Reshaping a minibinder against a NYN domain-containing protein

The target is a NYN domain-containing protein from Nocardioides.

Target sequence: MKTSERIDMGRRLVLIDIENVVGGLVCSETSADAARRAIDRAIGTDCDDHVVVATCHKGYPYVAWCWPTARRLVRSGRDGADLELLGVLDEDVASRFEHVVLVSGDGIFTDAVTELGRRGVQVTVVSRRRPLSNRLRFAAARVVHLEEPRAAATSSAS

Starting design, a minibinder of 85 residues: NEYKGSPKKLKKLKKKLDKKIKEAEKIKDLEEAEEAFTAIFAMLFDFYFVEYQIEEKDARKLLKKILKAMKKTLKRAEKLEAAAQ

This is the structural model for those sequences.
Amino acid sequence: MKTSERIDMGRRLVLIDIENVVGGLVCSETSADAARRAIDRAIGTDCDDHVVVATCHKGYPYVAWCWPTARRLVRSGRDGADLELLGVLDEDVASRFEHVVLVSGDGIFTDAVTELGRRGVQVTVVSRRRPLSNRLRFAAARVVHLEEPRAAATSSAS
Amino acid sequence: NEYKGSPKKLKKLKKKLDKKIKEAEKIKDLEEAEEAFTAIFAMLFDFYFVEYQIEEKDARKLLKKILKAMKKTLKRAEKLEAAAQ
């Protein structure tokens, strides 16, 4: 037994719907890189993380650069990326991971997140503050909001 | 990223990608075209991220070539799909 074993959270499963972060189609390297940086900053991405990113076919050539070792899932159409990530959550995640990070505010994940929580998995939801499903927010063990510096400068207008 | 390629390997890769692009550009069905171009991107990314057969500058140049072809092909497929309604 190695004495140099890291005392850490274990490997996290990180599921990323990058289009949810951007608020639409990822159509440039600049947009993809900005989203990547925001996500990495919010979750403290670690080299041991098991990262899965899902996107549509048109976004794939930009998104593929973001996490070089990530599992990349591609599905277009209504809820395409969400459906791929839901499929990953069905891969007996609770037996393999104690901590899941879901980068999406979409309520479609609520039932899966609730079930993982019931099975003892700590699910962290990472999302823009808006939109974020209330059902999903209440199902998560923890919520982390992506920061928007320019949004803070304009908040006085409300 | 540890480069393991050569000018000869790059030329072979470019030839292989060009063939796949020409085949994909003939596809008129939107979903089929999307799948074909995704496979071409996956091949490029495997050579860059997994096999280290090409340098980043060459990978990005090839990426731009594939993107141009895909954009044209998908646009045509979308028009054909809309016309068939």
């Amino acid at each position: 037994m190695k004495t140099s074993e890291r005392i850490d959270m274990g490997r996290r499963l990180v599921l990323i719907d990058i289009e949810n972060v951007v608020g639409g189609l990822v159509c440039s390297e600049t947009s993809a890189d900005a989203a990547r940086r925001a996500i990495d900053r919010a979750i403290g991405t670690d080299c041991d993380d098991h990262v899965v990113v899902a996107t549509c076919h048109k976004g794939y050539p930009y998104v593929a650069w973001c996490w070089p070792t990530a599992r990349r899932l591609v599905r277009s159409g209504r809820d395409g990326a969400d459906l791929e990530l839901l499929g990953v959550l069905d891969e007996d995640v609770a037996s393999r991971f104690e901590h899941v990070v879901l980068v999406s505010g979409d309520g479609i994940f609520t039932d899966a997140v609730t079930e993982l929580g019931r099975r003892g998995v700590q699910v962290t939801v990472v999302s823009r503050r808006r939109p974020l499903s209330n059902r999903l927010r209440f199902a998560a063990a923890r919520v982390v909001h992506l920061e928007e510096p320019r949004a803070a400068a304009t908040s006085s207008a409300s | 990223n540890e480069y393991k390629g050569s000018p000869k390997k790059l030329k072979k890769l470019k030839k292989k990608l060009d063939k796949k692009i020409k085949e994909a550009e003939k596809i008129k069905d939107l979903e089929e075209a999307e799948e074909a171009f995704t496979a071409i991107f996956a091949m490029l990314f495997d050579f860059y991220f997994v096999e280290y057969q090409i340098e980043e500058k060459d990978a990005r140049k090839l990426l731009k070539k594939i993107l141009k072809a895909m954009k044209k092909t998908l646009k045509r497929a979308e028009k054909l799909e809309a016309a068939a309604q």

Every structure described here is a computed model, and the direction of each change in binding was also predicted by computation, without any measurement to confirm it.

Each variant is compared with the best design so far, which at this point is the starting design. The first variant makes three changes in the binder: Phe49 to Tyr on helix 2, with Arg60 to Ile and Leu63 to Ile on helix 3. It is expected to reduce affinity, so the starting design stays in place. There, Phe49 packs against the target's Trp65 and Pro68, Arg60 forms a salt bridge with the target's Glu29 and lies against Trp65, and Leu63 packs on the target's Pro61 and Trp65. The variant's own pose is too uncertain to read contacts from. One likely cost is the salt bridge, since isoleucine has no charge to offer Glu29, but the three changes can't be separated.

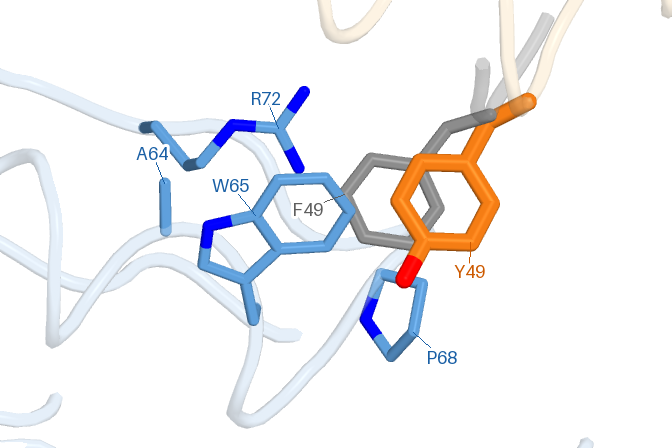
Close-up of Phe49 to Tyr, with the old side chain gray, the new one orange, and the target's Ala64, Trp65, Pro68 and Arg72 blue. Throughout, dashed lines are the polar contacts of just the one model drawn; some don't hold up in repeat predictions, and the text doesn't count them.

The next variant, again built on the starting design, combines Ile27 to Thr, in a loop, with Glu34 to Leu, on helix 2. Predicted affinity is much higher, and both changes are carried forward. Residue 27 has no steady contact with the target before or after. Glu34 packs on the target's His57; Leu34 does too, reaches Ser76 as well, and hydrogen-bonds to His57 through its backbone. Elsewhere, Phe49 gains contact with the target's Arg72 and Glu56 with Trp65, while Thr38 and Phe45 give up some packing. The contacts point to residue 34, where an uncharged, greasy side chain probably suits the surface better than glutamate, though the two changes were not tested apart.

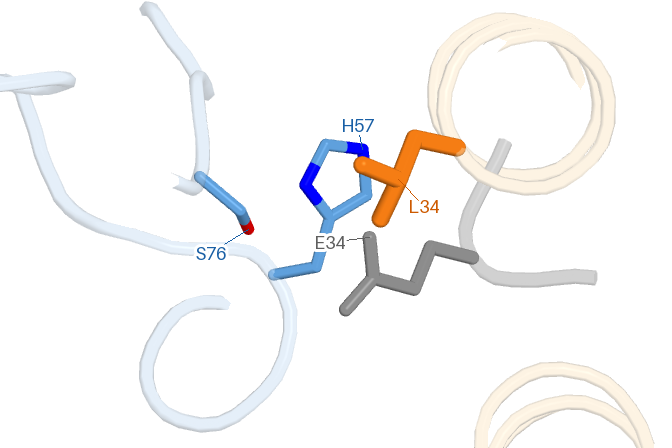
Close-up of Glu34 to Leu, with the target's His57 and Ser76.

Now four changes go in together: Phe37 to Ser, Phe45 to Tyr and Phe49 to Met on helix 2, and Arg60 to Gln on helix 3. This variant is expected to reduce affinity severely, and the best design so far is kept. In that design Phe45 packs on the target's Tyr60, Ala64 and Trp65, Phe49 covers Trp65, Pro68 and Arg72, and Arg60 holds its salt bridge with Glu29. Phe37 only grazes His57. No trustworthy pose emerges for the variant, so its new contacts are unknown. Glutamine is uncharged and can't replace the salt bridge, which may be part of the loss.

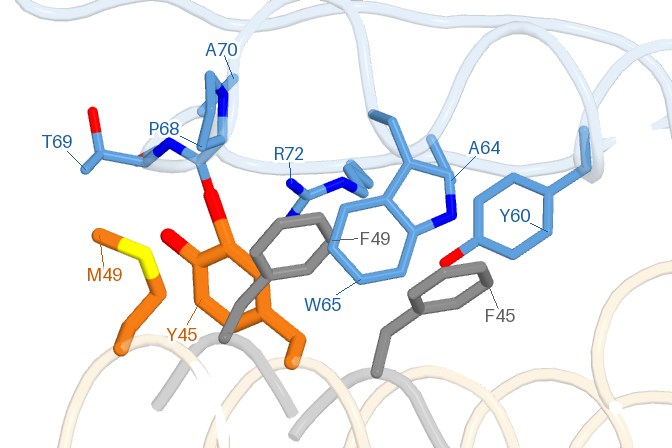
Close-up of Phe45 to Tyr and Phe49 to Met, with the target's Tyr60, Ala64, Trp65, Pro68, Thr69, Ala70 and Arg72.

Another set of four follows: Leu34 to Ile, Phe41 to Leu and Phe49 to Ser on helix 2, and Leu67 to Glu on helix 3. Predicted affinity is lower, and none of the changes is kept. Ile34 still packs on the target's His57 but loses Ser76 and the backbone hydrogen bond. Leu41 keeps Tyr60 and drops Pro61, while Glu67 still lies against Pro61. Ser49 gains a hydrogen bond to the backbone of Pro68 but no longer touches Trp65 or Arg72. The binder's Asp46 picks up a salt bridge with Arg72, evidently not enough to compensate. Serine is much smaller than phenylalanine, so it probably leaves Trp65 poorly covered.

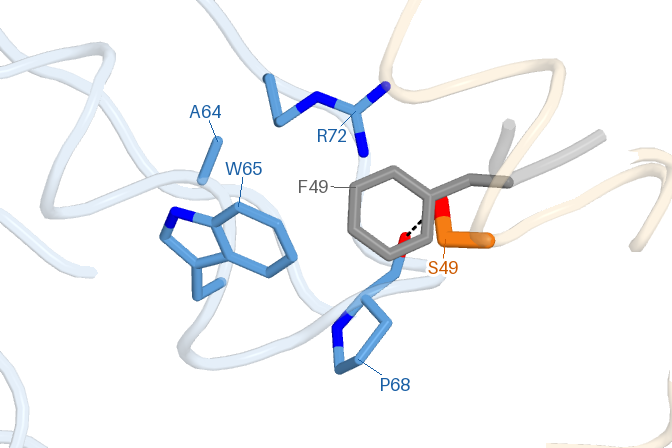
Close-up of Phe49 to Ser, with the target's Ala64, Trp65, Pro68 and Arg72.

Three changes on helix 3 come next: Met70 to Arg, Glu78 to Ala and Glu81 to Lys. The variant is expected to enhance affinity, and all three are carried forward. Met70 packs on the target's His57. Arg70 instead hydrogen-bonds to the backbones of His57 and Lys58 and packs on Lys58. Glu78 gives up a salt bridge with Lys58, and residue 81 has no steady contact either way. Leu34 now rests on Lys58 as well as His57, though it loses Ser76 and its backbone hydrogen bond. A plausible source of the gain is that arginine's side chain can hydrogen-bond to exposed backbone, which methionine's can't do in the same way.

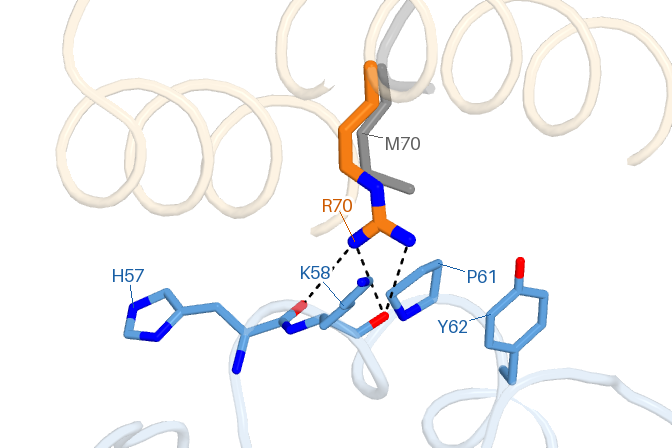
Close-up of Met70 to Arg, with the old binder laid onto the new pose and the target's His57, Lys58, Pro61 and Tyr62.

The following variant carries Leu34 to Glu and Val50 to Glu on helix 2, and Leu63 to His on helix 3. Predicted affinity drops sharply, so the previous best stands. On paper the contacts look rich: Glu34 keeps His57 and forms a salt bridge with the target's Lys58, and His63 hydrogen-bonds to Trp65 and to the backbone of Pro61 while still packing on Trp65. Glu50 makes only faint contact with Pro68 and Arg72. Meanwhile Arg70 loses both of its backbone hydrogen bonds and Phe45 loses Pro61. The added polar contacts seem not to repay what is lost, though no single change can be blamed.

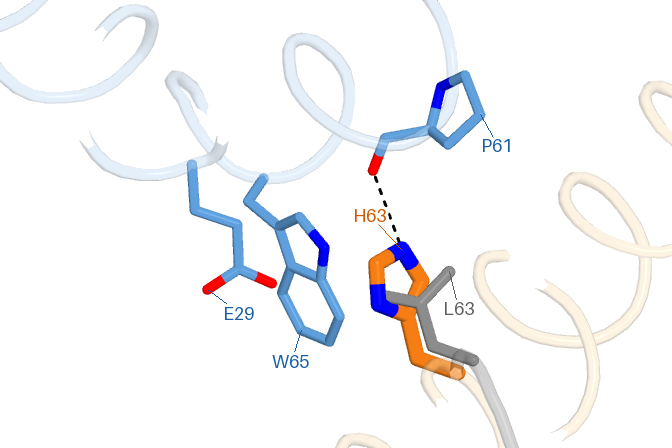
Close-up of Leu63 to His, with the target's Glu29, Pro61 and Trp65.

Two changes on helix 2 are tried next, Leu34 to Asp and Phe49 to Leu. The variant is expected to reduce affinity by a wide margin, and neither change is kept. Asp34 still packs on the target's His57 and forms a salt bridge with Lys58. Leu49 loses its packing on Trp65 and merely skims Ala64, Pro68 and Arg72, while the binder's Ala42 comes away from Tyr60. Leucine is smaller than phenylalanine and has no aromatic ring, which may explain the weaker hold on Trp65.

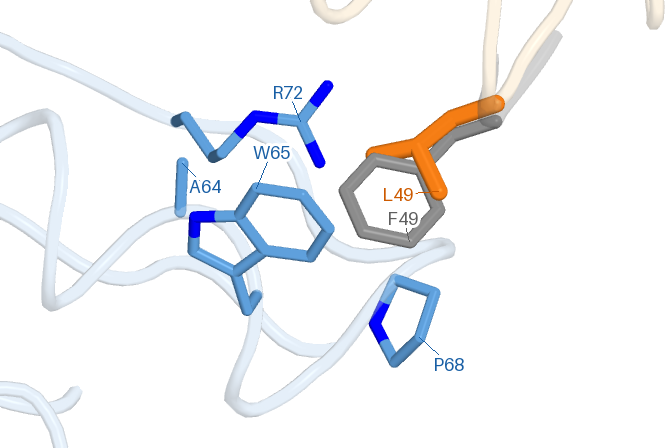
Close-up of Phe49 to Leu, with the target's Ala64, Trp65, Pro68 and Arg72.

Here the changes are Glu35 to Gln, Thr38 to Gln and Tyr48 to Ile on helix 2, plus Arg70 to Asp on helix 3. Predicted affinity is far lower, and the best design so far is unchanged. Gln35 loses His57. Thr38 had packed on the target's His57, Tyr60 and Val74, but Gln38 has only a light touch on Val74. Ile48 likewise has little left of Tyr48's contact with Trp65. Asp70 makes no steady contact at all, perhaps because it is shorter than arginine and carries the opposite charge. With contacts fading at all four positions, the loss can't be assigned to one.

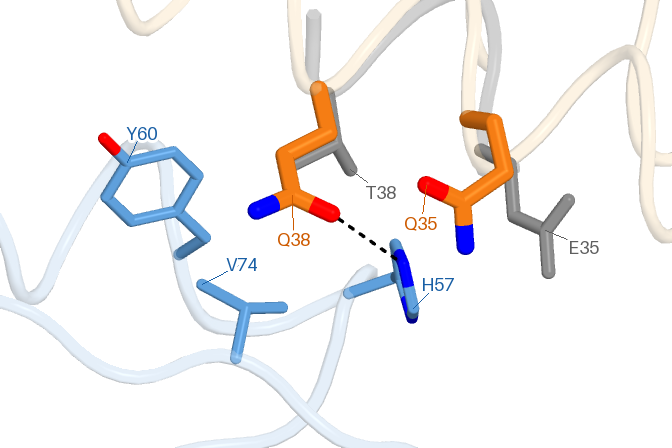
Close-up of Thr38 to Gln and Glu35 to Gln, with the target's His57, Tyr60 and Val74.

A pair on helix 3 follows, Arg60 to Met and Arg70 to Ile. The variant is expected to reduce affinity greatly, and both arginines stay. In the best design so far, Arg60 bridges to the target's Glu29 and packs on Trp65, and Arg70 hydrogen-bonds to the backbones of His57 and Lys58. The model doesn't settle on a dependable pose for the variant. Still, neither new side chain is charged, so the salt bridge to Glu29 must go, and isoleucine's side chain can't form hydrogen bonds.

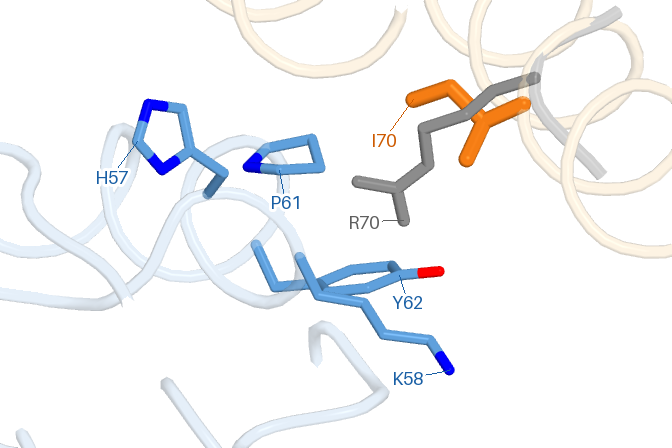
Close-up of Arg70 to Ile, with the variant laid onto the earlier design's pose and the target's His57, Lys58, Pro61 and Tyr62.

Attention moves to the binder's loops, with Glu2 to Lys, Tyr52 to Gly, Gln53 to Ala and Glu55 to Ser. Predicted affinity is higher, and all four changes are carried forward. None of these residues has a steady contact with the target, before or after. The one recorded gain is that Ala59, on helix 3, now packs on the target's Trp65. That is a small difference, and the contacts don't really explain the improvement.

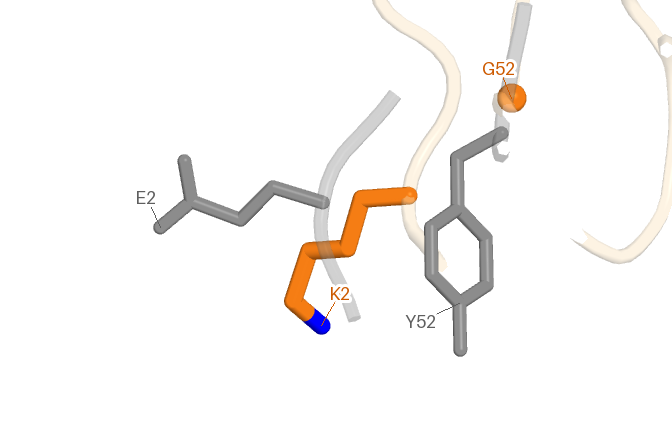
Close-up of Glu2 to Lys and Tyr52 to Gly, where no target residue is close enough to be drawn.

The next variant has Tyr48 to Ile and Phe49 to Glu on helix 2, and Leu63 to His on helix 3. Predicted affinity is about the same, so the best design so far keeps its place. Ile48 still packs on the target's Trp65. Glu49 loses Trp65 and is left with slight contact to Pro68 and Thr69. His63 adds hydrogen bonds to Trp65 and to the backbone of Pro61, and packs on both residues. Phe45 loses Tyr60 and Pro61, and Ala59 loses Trp65. Histidine's polar contacts may be offsetting the losses elsewhere, but the variant can't show this directly.

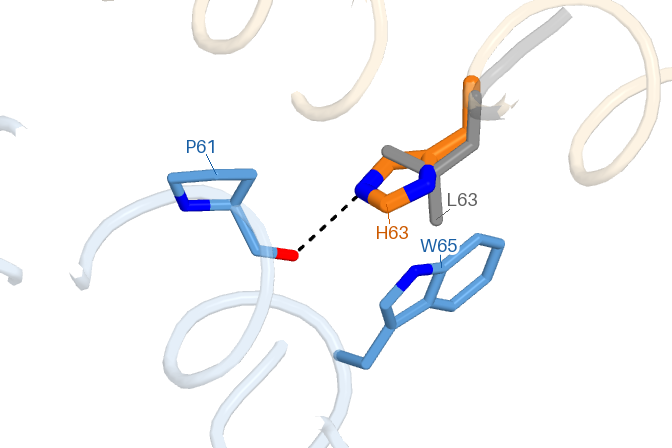
Close-up of Leu63 to His, with the target's Pro61 and Trp65.

Four more changes are combined: Leu34 to Ile, Phe41 to Tyr and Phe49 to Ala on helix 2, and Glu56 to Arg on helix 3. The variant is expected to reduce affinity strongly, and none is adopted. Ile34 keeps His57 but loses the target's Lys58. The binder's Tyr41 holds on to both Tyr60 and Pro61. Ala49 retains Pro68 but not Trp65, most likely because its side chain is so small. Arg56 does pack on Trp65, and Asp46 gains a salt bridge with Arg72, yet Arg70 loses its hydrogen bond to the backbone of His57.

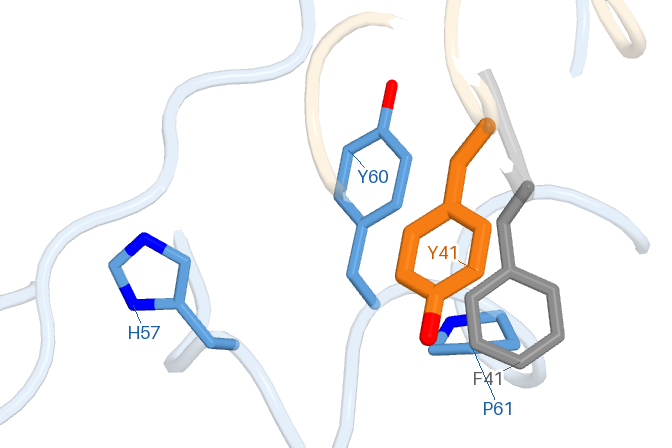
Close-up of Phe41 to Tyr, with the target's His57, Tyr60 and Pro61.

Next come Leu34 to Val, Glu35 to Lys and Phe41 to Leu on helix 2, with Leu63 to Ile on helix 3. Predicted affinity is again much lower, and the changes are dropped. Three of the four new side chains keep the old contacts: Lys35 with the target's His57, Leu41 with Tyr60 and Pro61, and Ile63 with Trp65. Val34 keeps His57 but loses Lys58, perhaps because valine is shorter than leucine. Away from the changes, Arg70 loses its hydrogen bonds to the backbones of His57 and Lys58, and Ala59 loses Trp65.

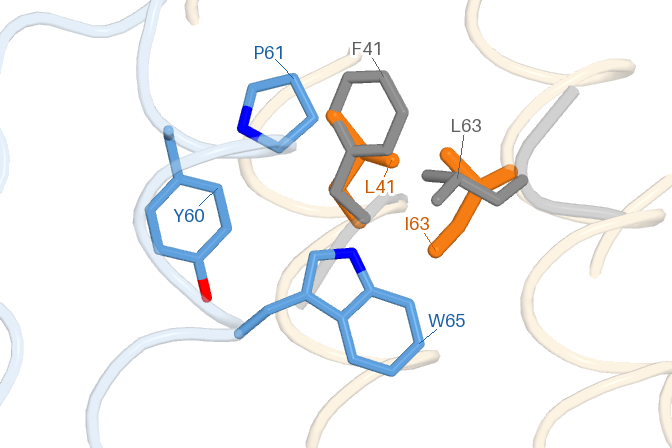
Close-up of Phe41 to Leu and Leu63 to Ile, with the target's Tyr60, Pro61 and Trp65.

This variant pairs Ala42 to Asn and Phe49 to Val on helix 2 with Arg60 to Tyr on helix 3. It is expected to reduce affinity, and the best design so far remains. Asn42 adds a hydrogen bond to the target's Tyr60 and still packs on it. Val49 keeps Pro68 and reaches Thr69 but loses Trp65. The binder's new Tyr60 packs on Glu29 and Trp65 and hydrogen-bonds to Glu29; being uncharged, it can't restore the salt bridge, which may matter. Phe45 also loses the target's Tyr60 and Pro61.

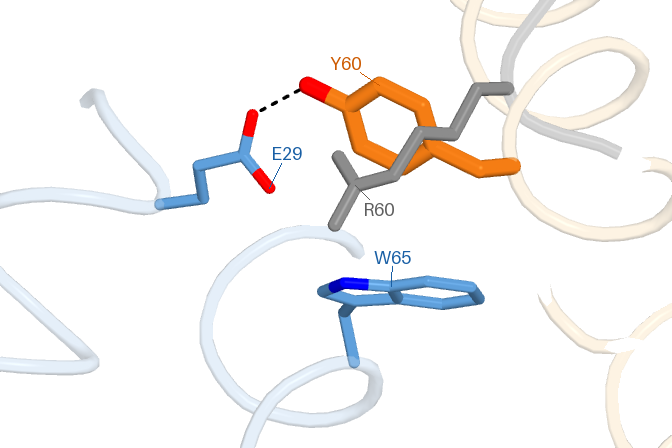
Close-up of Arg60 to Tyr, with the target's Glu29 and Trp65.

Four changes on helix 3 are tried together: Leu63 to Met, Arg70 to Gln, Leu74 to Val and Lys81 to Glu. Predicted affinity is lower, and none is kept. Met63 stays on the target's Trp65 and adds Pro61, while residues 74 and 81 have no steady contact before or after. Gln70 loses everything Arg70 had: the hydrogen bonds to the backbones of His57 and Lys58, and the packing on Lys58 and Pro61. Glutamine is shorter and uncharged, so this is the clearest candidate for the loss, though not an isolated one.

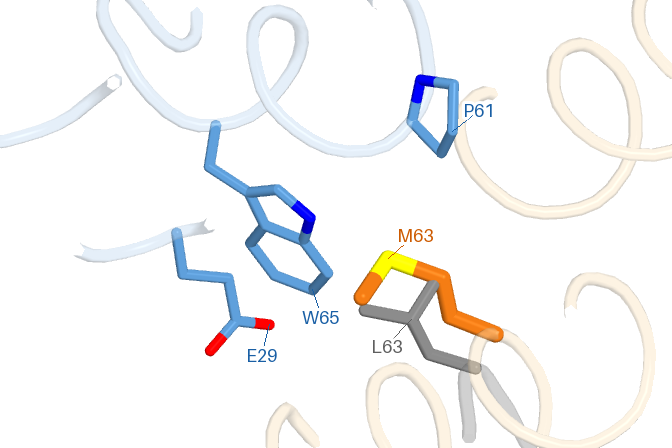
Close-up of Leu63 to Met, with the target's Glu29, Pro61 and Trp65.

The overall best is therefore the design that took in the four loop changes. It differs from the start by Glu2 to Lys, Ile27 to Thr, Glu34 to Leu, Tyr52 to Gly, Gln53 to Ala, Glu55 to Ser, Met70 to Arg, Glu78 to Ala and Glu81 to Lys, and its predicted affinity is far higher than the starting design's.

Final design: NKYKGSPKKLKKLKKKLDKKIKEAEKTKDLEEALEAFTAIFAMLFDFYFVEGAISEKDARKLLKKILKARKKTLKRAAKLKAAAQ

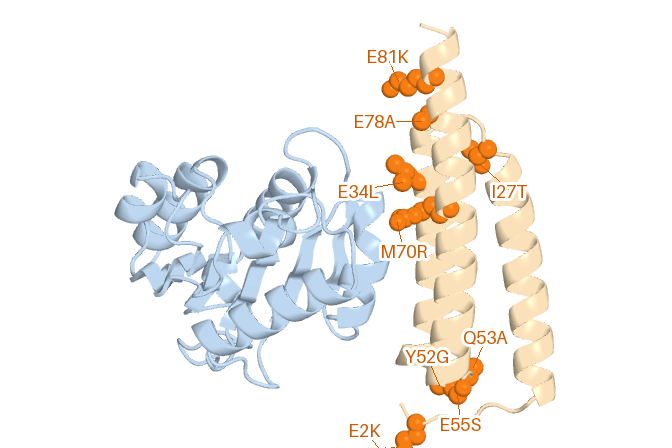
The whole final complex, with the target pale blue, the binder pale orange, and the side chains that differ from the start shown as orange spheres.

What does this target want from a binder? The predictions favor a greasy stretch on helix 2 flanked by two arginines on helix 3. At position 34 they favor leucine, against the target's His57 and Lys58. Glutamate, aspartate, isoleucine and valine there all belong to weaker designs, and a salt bridge to Lys58 doesn't rescue the acidic ones.

At position 49 they favor phenylalanine, against Trp65 and Pro68. Tyrosine, methionine, serine, leucine, alanine and valine all appear in variants predicted to be weaker; glutamate appears in one that merely draws level. Phenylalanines at 41 and 45, against Tyr60 and Pro61, also look worth keeping, on thinner evidence. Leucine at 63 is a sound default, with histidine an open question, since it appears once in a much weaker variant and once in an equal one.

Arginine is favored at position 60, where it can pair with Glu29, and at position 70, where it can hydrogen-bond to the backbones of His57 and Lys58. No replacement tried at either position after those arginines were in place appears in an improved design. Glu35 and Thr38 are best left alone until tested singly.

What to avoid, then, is shrinking the side chain over Trp65, putting an acid at 34, or removing either arginine. Counting new polar contacts is a poor guide, as several weaker variants gained them. Because every variant combined changes, these remain lessons about likely contributions, and single changes would be the natural way to test them.